The target was a NUDIX pyrophosphatase from the Asgard group.

Target sequence: MRIPHIALVYPVRQVENDWEFLLLKRTEETGGFWQGVTGNVDEGEPLINCAKRELLEETSYIPQFIFQMEDSYKLPIKEKSLHLFPEGTTEWTEFLFIARIEQQEDPTIRLDEHVAWKWCSFEEAYELLHWPNNKDALKKVYEFLIEE

Starting binder sequence: DDDDDDDDFAKRVFKVMDRALADGELKDDDDFYGIFGFMSEKSFKKMLKAYKKNPEDFKSKFEKEFEKVKNKYKNISNQQAVVMALYKLLRRL

Predicted starting complex, target first:
Amino acid sequence: MRIPHIALVYPVRQVENDWEFLLLKRTEETGGFWQGVTGNVDEGEPLINCAKRELLEETSYIPQFIFQMEDSYKLPIKEKSLHLFPEGTTEWTEFLFIARIEQQEDPTIRLDEHVAWKWCSFEEAYELLHWPNNKDALKKVYEFLIEE
Amino acid sequence: DDDDDDDDFAKRVFKVMDRALADGELKDDDDFYGIFGFMSEKSFKKMLKAYKKNPEDFKSKFEKEFEKVKNKYKNISNQQAVVMALYKLLRRL
């Protein structure tokens, strides 16, 4: 049975007096939209380990800090896929993480999953993101980062 | 004492730091792995350096950050609140 949990990770870096966010663009075959680092939680895998694993796999980054925010988001499981999950499970839960990046080099992305990357200002990232939940999550991360 | 499981993570962090200062090295145990799940060794060494310089000042600043985090974020685990507070503290150093 599949685990209905997703880690959504925003890699962040500090630039002067503000913050930048790494976005990845999916292949056209998988939707062609910009997103943060995401991935499904494996059976027996702690959520934080999924977040770190996906970040490493999709960007080659190892974070200076990584931690979970209180926010989570529900996504419907496609009807065709419901049988893969425990009885009564109808939704994915997407858990939000911040990953502080201090590496100077550009990310190394997986070309079988993504075709491009961009370090964005908040406004740029907010505009590029496709899904409303991803936009809300980005706003929550930015608000945390700019708090005193 | 044992009733306050949520508070145990902060105590474990300070125990690990106290041992590191006493022994001059880091030791693998459950307390140590709990910390490294959330920060790099480099970040931990930076934290340890600040703690060594003035342990009581570090603890005071941590408690202030922890109270802010707990007041702002009501639906996070104690462990995540501790990590958030440590992150905020280290960012100011």

Every structure and every effect on binding described here came from computation, and none was measured in an experiment.

The first candidate, N75P, was predicted to lose much of its affinity for the target. In a binder loop, N75 had made a backbone hydrogen bond to target E70, which the proline only grazed. Binder Y73 and K74 also lost contact with E70, and binder Q80 stopped resting against target Q68. Proline lacks an amide hydrogen and restricts the backbone, so it probably unsettled the whole loop.

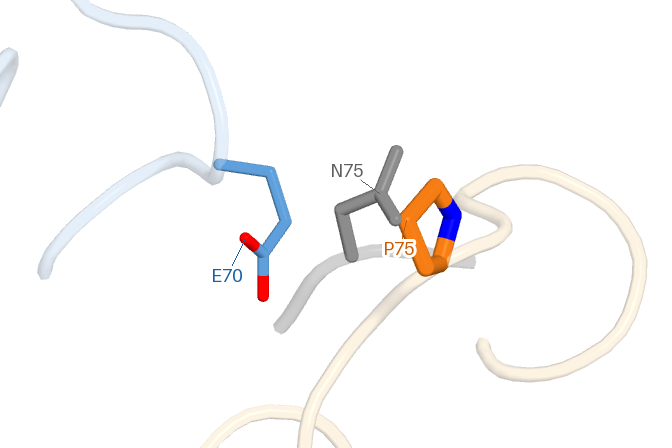
N75P beside target E70, with the old side chain in gray, the new one in orange and the target in blue. In every panel, a dashed line is a polar contact in that particular model; a bond that most other predictions lack is treated as absent in the text.

After K88P, the binder was expected to bind far more loosely. K88, in binder helix 5, had lain against target F144 and hydrogen-bonded to the backbone of F144 and E147. With proline there, no reliable binding arrangement emerged. Both the loss of the lysine and distortion of the helix were plausible causes.

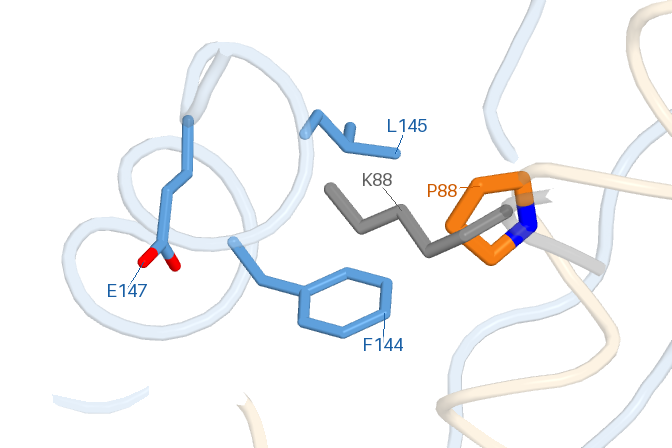
K88P with target F144, L145 and E147.

All told, the S43M+S60K candidate was computed to bind the target more strongly, and it became the parent sequence. In binder helix 3, S43 had hydrogen-bonded to target Q64 and touched F65, whereas methionine packed against both. Position 60, in binder helix 4, made no lasting target contact before or after. Elsewhere, binder K74 lost its backbone bond to target E70, and binder R91 left target W19. Added nonpolar contact at position 43 was the likelier explanation for the gain, although neither change was tested alone.

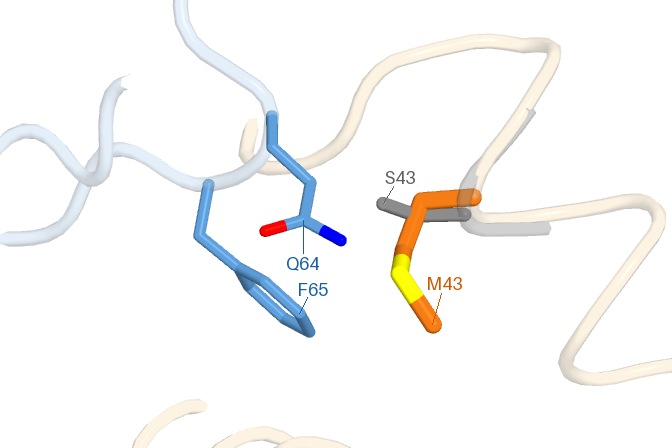
S43M with target Q64 and F65.

For Q80Y+Y87V, the prediction was sharply weakened affinity. Both changes lay in binder helix 5. Q80 had only skimmed target Q68, M69 and E70 in the parent sequence, but Y87 had nestled against target F65, F67 and F144 while hydrogen-bonding to R100. The candidate could not be placed on the target with confidence. Valine has neither the reach nor the hydroxyl of tyrosine, which may explain this, though the bulkier residue at position 80 could also have interfered.

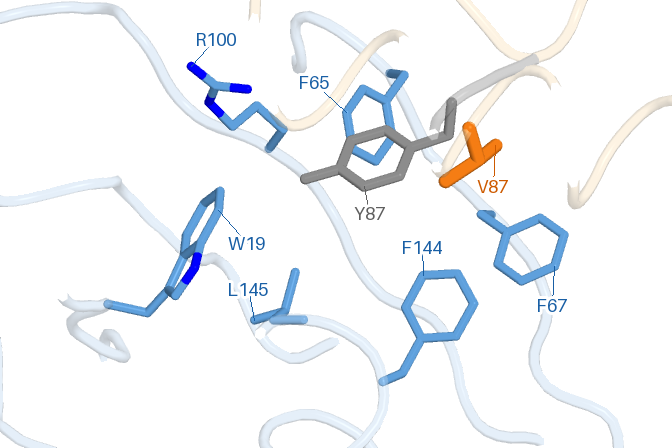
Y87V among target W19, F65, F67, R100, F144 and L145.

The L86A+K88A candidate was predicted to suffer a large loss of affinity. In binder helix 5, L86 had hardly reached target F65, while K88 had engaged target F144 and formed a salt bridge with E147. Trimming both to alanine left no dependable model of the complex. Alanine suits helices, so missing side-chain interactions seemed a likelier cause than a broken backbone, but the two changes could not be separated.

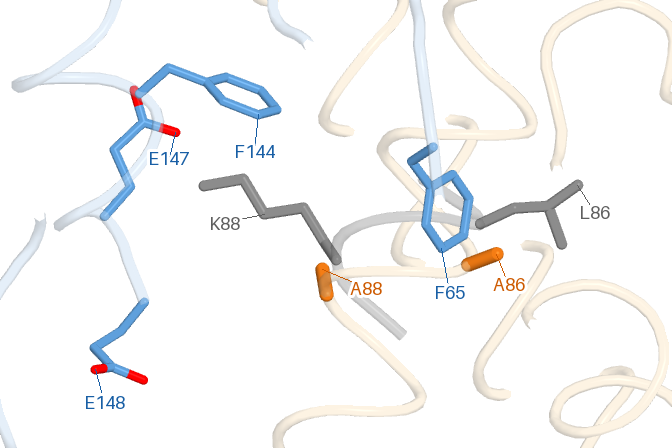
L86A+K88A overlaid on the parent's pose, with target F65, F144, E147 and E148.

After M84F+L90F, the modelled binding was much looser. These helix 5 positions kept their partners: binder F84 met target F67, M69 and F144, and binder F90 met target F65. Binder Y73 lost target F144, while binder F38 gained target F67 and binder Q80 bonded to the backbone of target Q68. These contacts did not explain so large a drop. One or both rigid rings may have fitted less well than the more adaptable methionine and leucine.

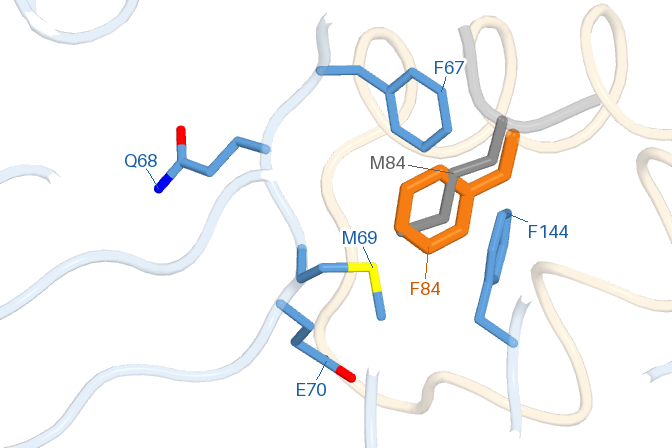
M84F with target F67, Q68, M69, E70 and F144.

Overall, the K88S candidate was expected to bind the target far more weakly. No trustworthy placement was found once the binder lacked the lysine's contacts with target F144 and E147. This single change showed that position 88 mattered even without a proline. Lysine offers a long hydrocarbon stem to an aromatic ring and a positive tip to a carboxylate, and serine presumably supplied neither.

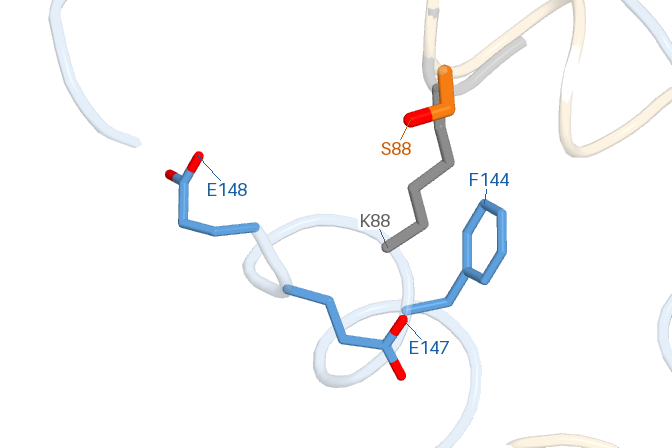
K88S overlaid on the parent's pose, with target F144, E147 and E148.

As for M43N+K88R, it greatly weakened the predicted affinity. The binder sat differently on the target: its N43 had no stable partner where methionine had met target Q64 and F65, and its R88 paired with target E70 instead of F144 and E147. Keeping a positive charge at position 88 was therefore not enough to preserve the arrangement, at least with a short polar residue at position 43.

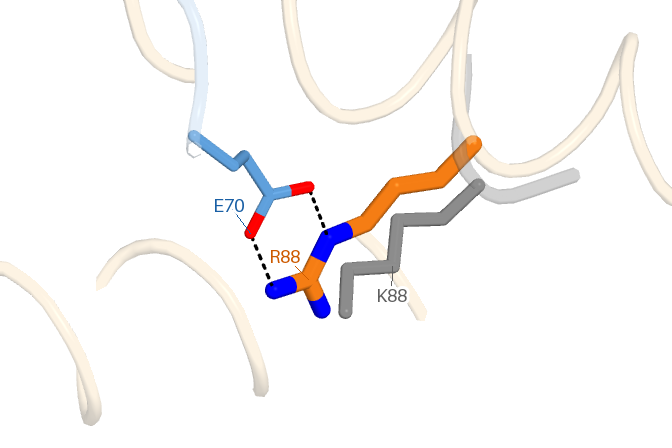
K88R with target E70, the parent binder overlaid on the candidate's pose.

The M39V+M43L candidate was computed to lose affinity for the target. Binder V39, in a loop, still touched target F65, and binder L43 still met target Q64 and F65. Farther away, binder Y87 lost its hydrogen bond to target R100 and binder K88 its packing with target E147, despite new contacts from binder K74, V83 and Y87. The shorter, branched side chains may have seated the binder a little differently than the methionines had.

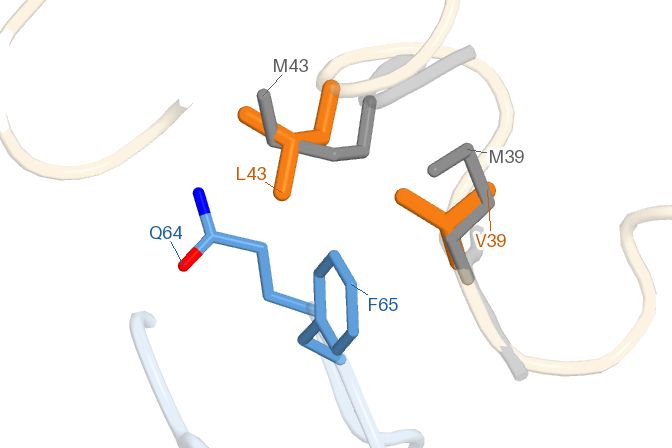
M39V+M43L with target Q64 and F65.

After K68I+M84P, the binder was predicted to hold the target far more loosely. K68, in binder helix 4, had merely brushed target E148, whereas binder M84 had fitted against target F67, M69 and F144. No convincing complex was obtained. Proline was the stronger suspect, since it would remove that packing and strain helix 5, but it was not tried alone.

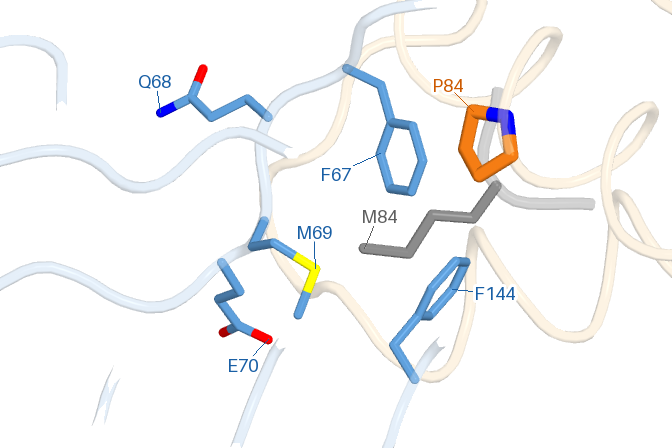
M84P with target F67, Q68, M69, E70 and F144.

Taken together, the changes in S40D+L90V gave much weaker computed binding. Binder S40, in a loop, had lain against target Q64 and shared a backbone-to-backbone hydrogen bond with it, and binder L90 had contacted target F65. The candidate's position on the target was uncertain. A charge beside closely paired backbones can be costly to bury, and valine may have fallen short of F65, so either change could have been responsible.

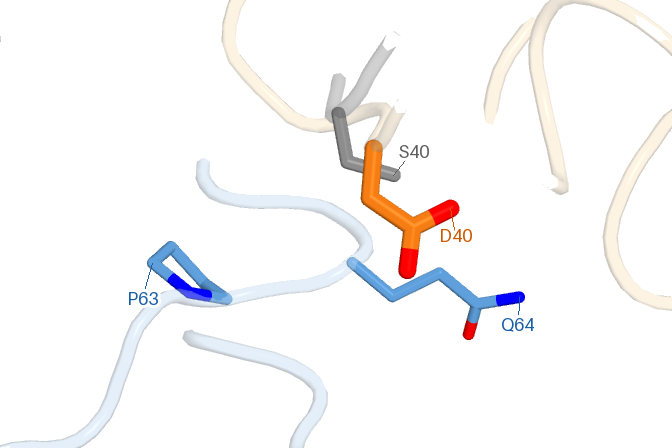
S40D overlaid on the parent's pose, with target P63 and Q64.

With L86I+K88W, the expected affinity fell steeply. Binder L86 had made only marginal contact with target F65, but binder K88 had held target F144 and E147, and the candidate had no well-defined bound position. Tryptophan cannot form a salt bridge, and the beta-branched isoleucine may also have suited helix 5 less well than leucine.

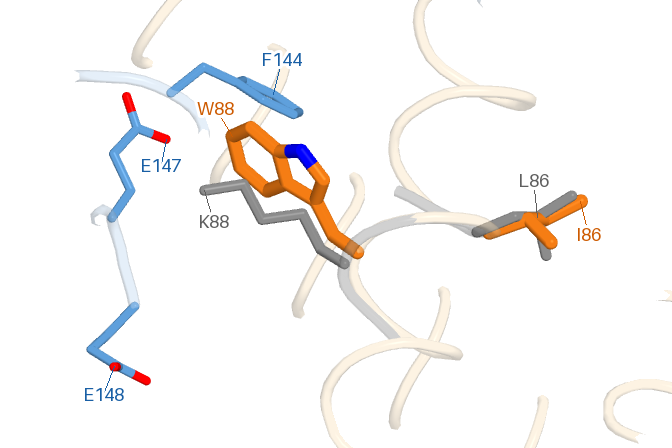
L86I+K88W overlaid on the parent's pose, with target F144, E147 and E148.

The V83S candidate was predicted to gain affinity for the target, and the change joined S43M+S60K in the parent sequence. In binder helix 5, serine touched target F67 just as valine had. The differences appeared elsewhere: binder F38 reached F67, binder K74 recovered its backbone bond to target E70, and binder N75 settled against E70. Binder K88 stopped packing against target E147 but kept the salt bridge. The smaller side chain may have let the neighbouring loops fit more closely, so even beside an aromatic ring, a more hydrophobic residue was not automatically preferred.

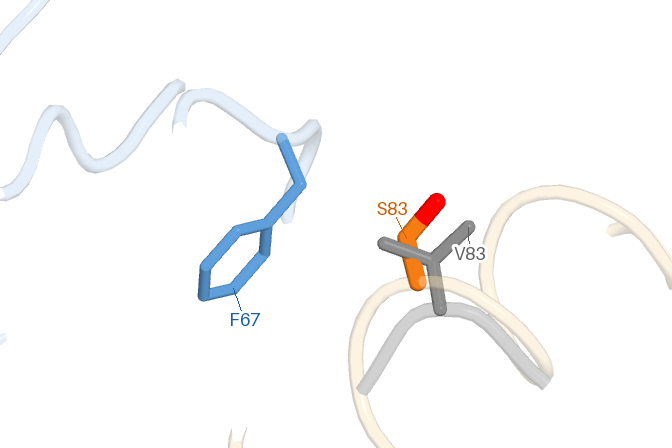
V83S beside target F67.

After Y87N+K88Q, the binder was expected to bind much less tightly than the new parent sequence. Binder Y87 and K88 had together spanned target F65, F67, R100, F144 and E147, and without them no credible binding mode was found. Amide side chains can make hydrogen bonds, but these apparently could not stand in for the pairing of an aromatic ring and a positive charge.

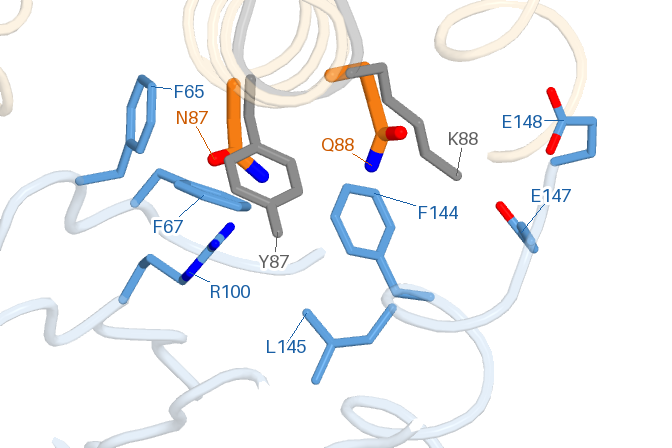
Y87N+K88Q overlaid on the parent's pose, with target F65, F67, R100, F144 and E147 among the residues drawn.

On balance, the K88W candidate bound the target more weakly in the prediction. The tryptophan lay against target F144 and E147 but made neither the lysine's hydrogen bond nor its salt bridge. Binder R91 traded its bond to the backbone of target E147 for contact with target W19, binder F38 left target F67, and binder Q80 gained a bond to the backbone of target Q68. Packing thus seemed to replace only part of the lysine's role. The setback was milder than with L86I+K88W, which could have reflected either the retained L86 or the newer S83.

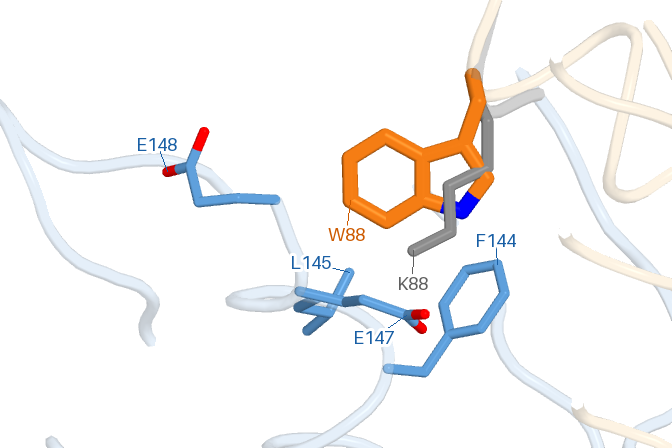
K88W with target F144, L145, E147 and E148.

As for N75K, it left the predicted affinity about as it was and was not carried forward. Like asparagine, lysine in this binder loop rested against target E70 and bonded to it through the backbone. No salt bridge appeared, and binder K88 lost its hydrogen bond to target F144. Set beside N75P, this suggested that position 75 depended more on its backbone than on its side chain.

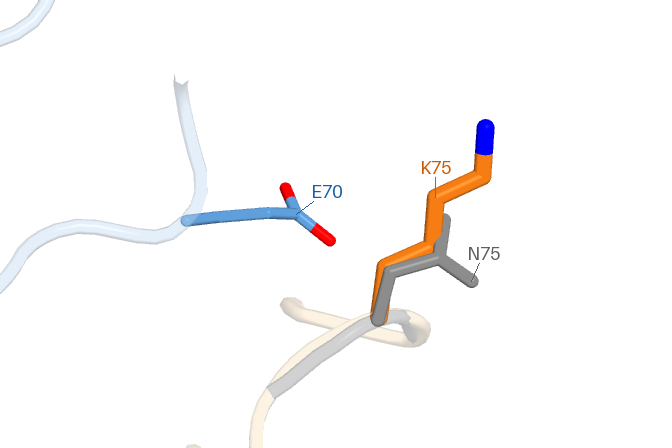
N75K beside target E70.

The D7E+K72R candidate was computed to keep roughly the affinity of the parent sequence, which remained unchanged. Position 7, in binder helix 1, had no persistent target contact with either residue. In binder helix 4, R72 preserved the salt bridge to target E147, though not the lysine's packing against it. Charge seemed to matter more here than exact shape.

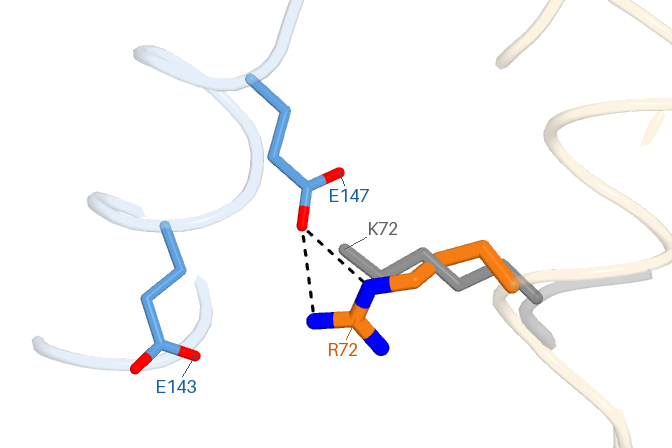
K72R with target E143 and E147.

After Q80H, the binder was predicted to bind more loosely. In binder helix 5, glutamine had leaned on target Q68 and hydrogen-bonded to the backbone of M69. Histidine kept the packing and bonded to target Q68 and E70 instead, but binder K74 and N75 lost their backbone bonds to E70, and binder Y73 lost target F144. The histidine may have competed with the binder's own loop for E70, making its new hydrogen bonds a poor exchange.

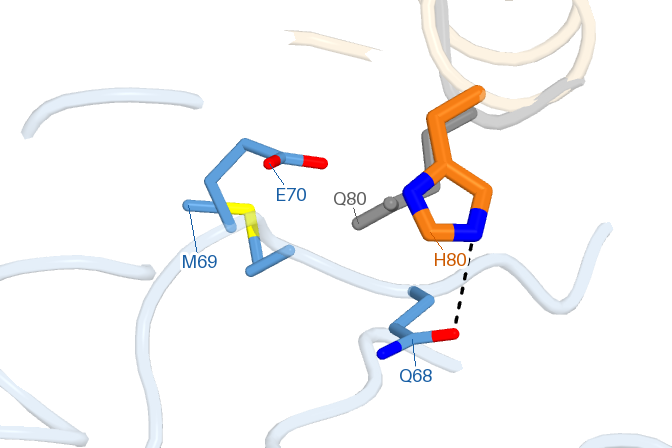
Q80H with target Q68, M69 and E70.

The best design overall carried S43M+S60K+V83S. It was predicted to bind more strongly than the starting binder, and its interface was modelled with confidence.

Final binder sequence: DDDDDDDDFAKRVFKVMDRALADGELKDDDDFYGIFGFMSEKMFKKMLKAYKKNPEDFKKKFEKEFEKVKNKYKNISNQQAVSMALYKLLRRL

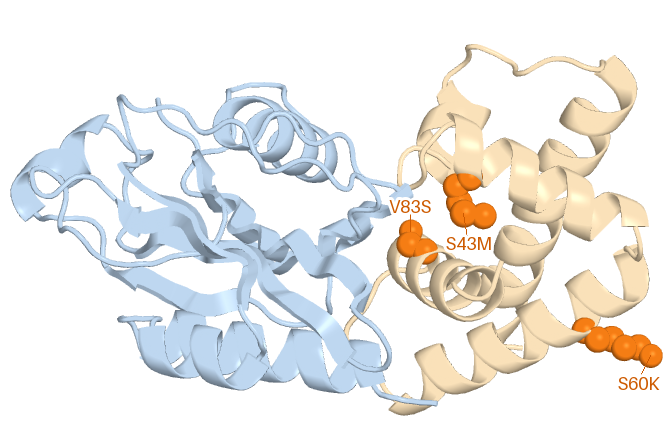
The whole final complex, with the target in pale blue, the binder in pale orange and the side chains of S43M+S60K+V83S as orange spheres.

The predictions favored a binder that covered the target's aromatic patch of F65, F67 and F144 and made polar contacts around it. Binder helix 5 did much of this work, with a flexible methionine at 84, a tyrosine at 87 that also reached target R100, and a leucine at 90, although these were only ever changed in pairs with another position. Single changes supported lysine at 88, which joined packing on target F144 to a salt bridge with E147, along with a small serine at 83 and glutamine over histidine at 80.

On one flank, the favored binder paired the backbone of its F38 and S40 with target I66 and Q64, and laid unbranched methionines at 39 and 43 against target F65. On the other, it offered the backbone of its K74 and N75 to target E70, accepting asparagine or lysine at 75. Lysine or arginine at binder position 72 met target E147, while binder R91 and R92 engaged the target's acidic tail.

The predictions disfavored proline in helix 5 or at binder position 75, every tested replacement of K88, and candidates that shrank Y87, put phenylalanines at both 84 and 90, or swapped the methionines at 39 and 43 for shorter residues. They also argued against adding hydrogen bonds at the expense of the binder loop's backbone hold on target E70.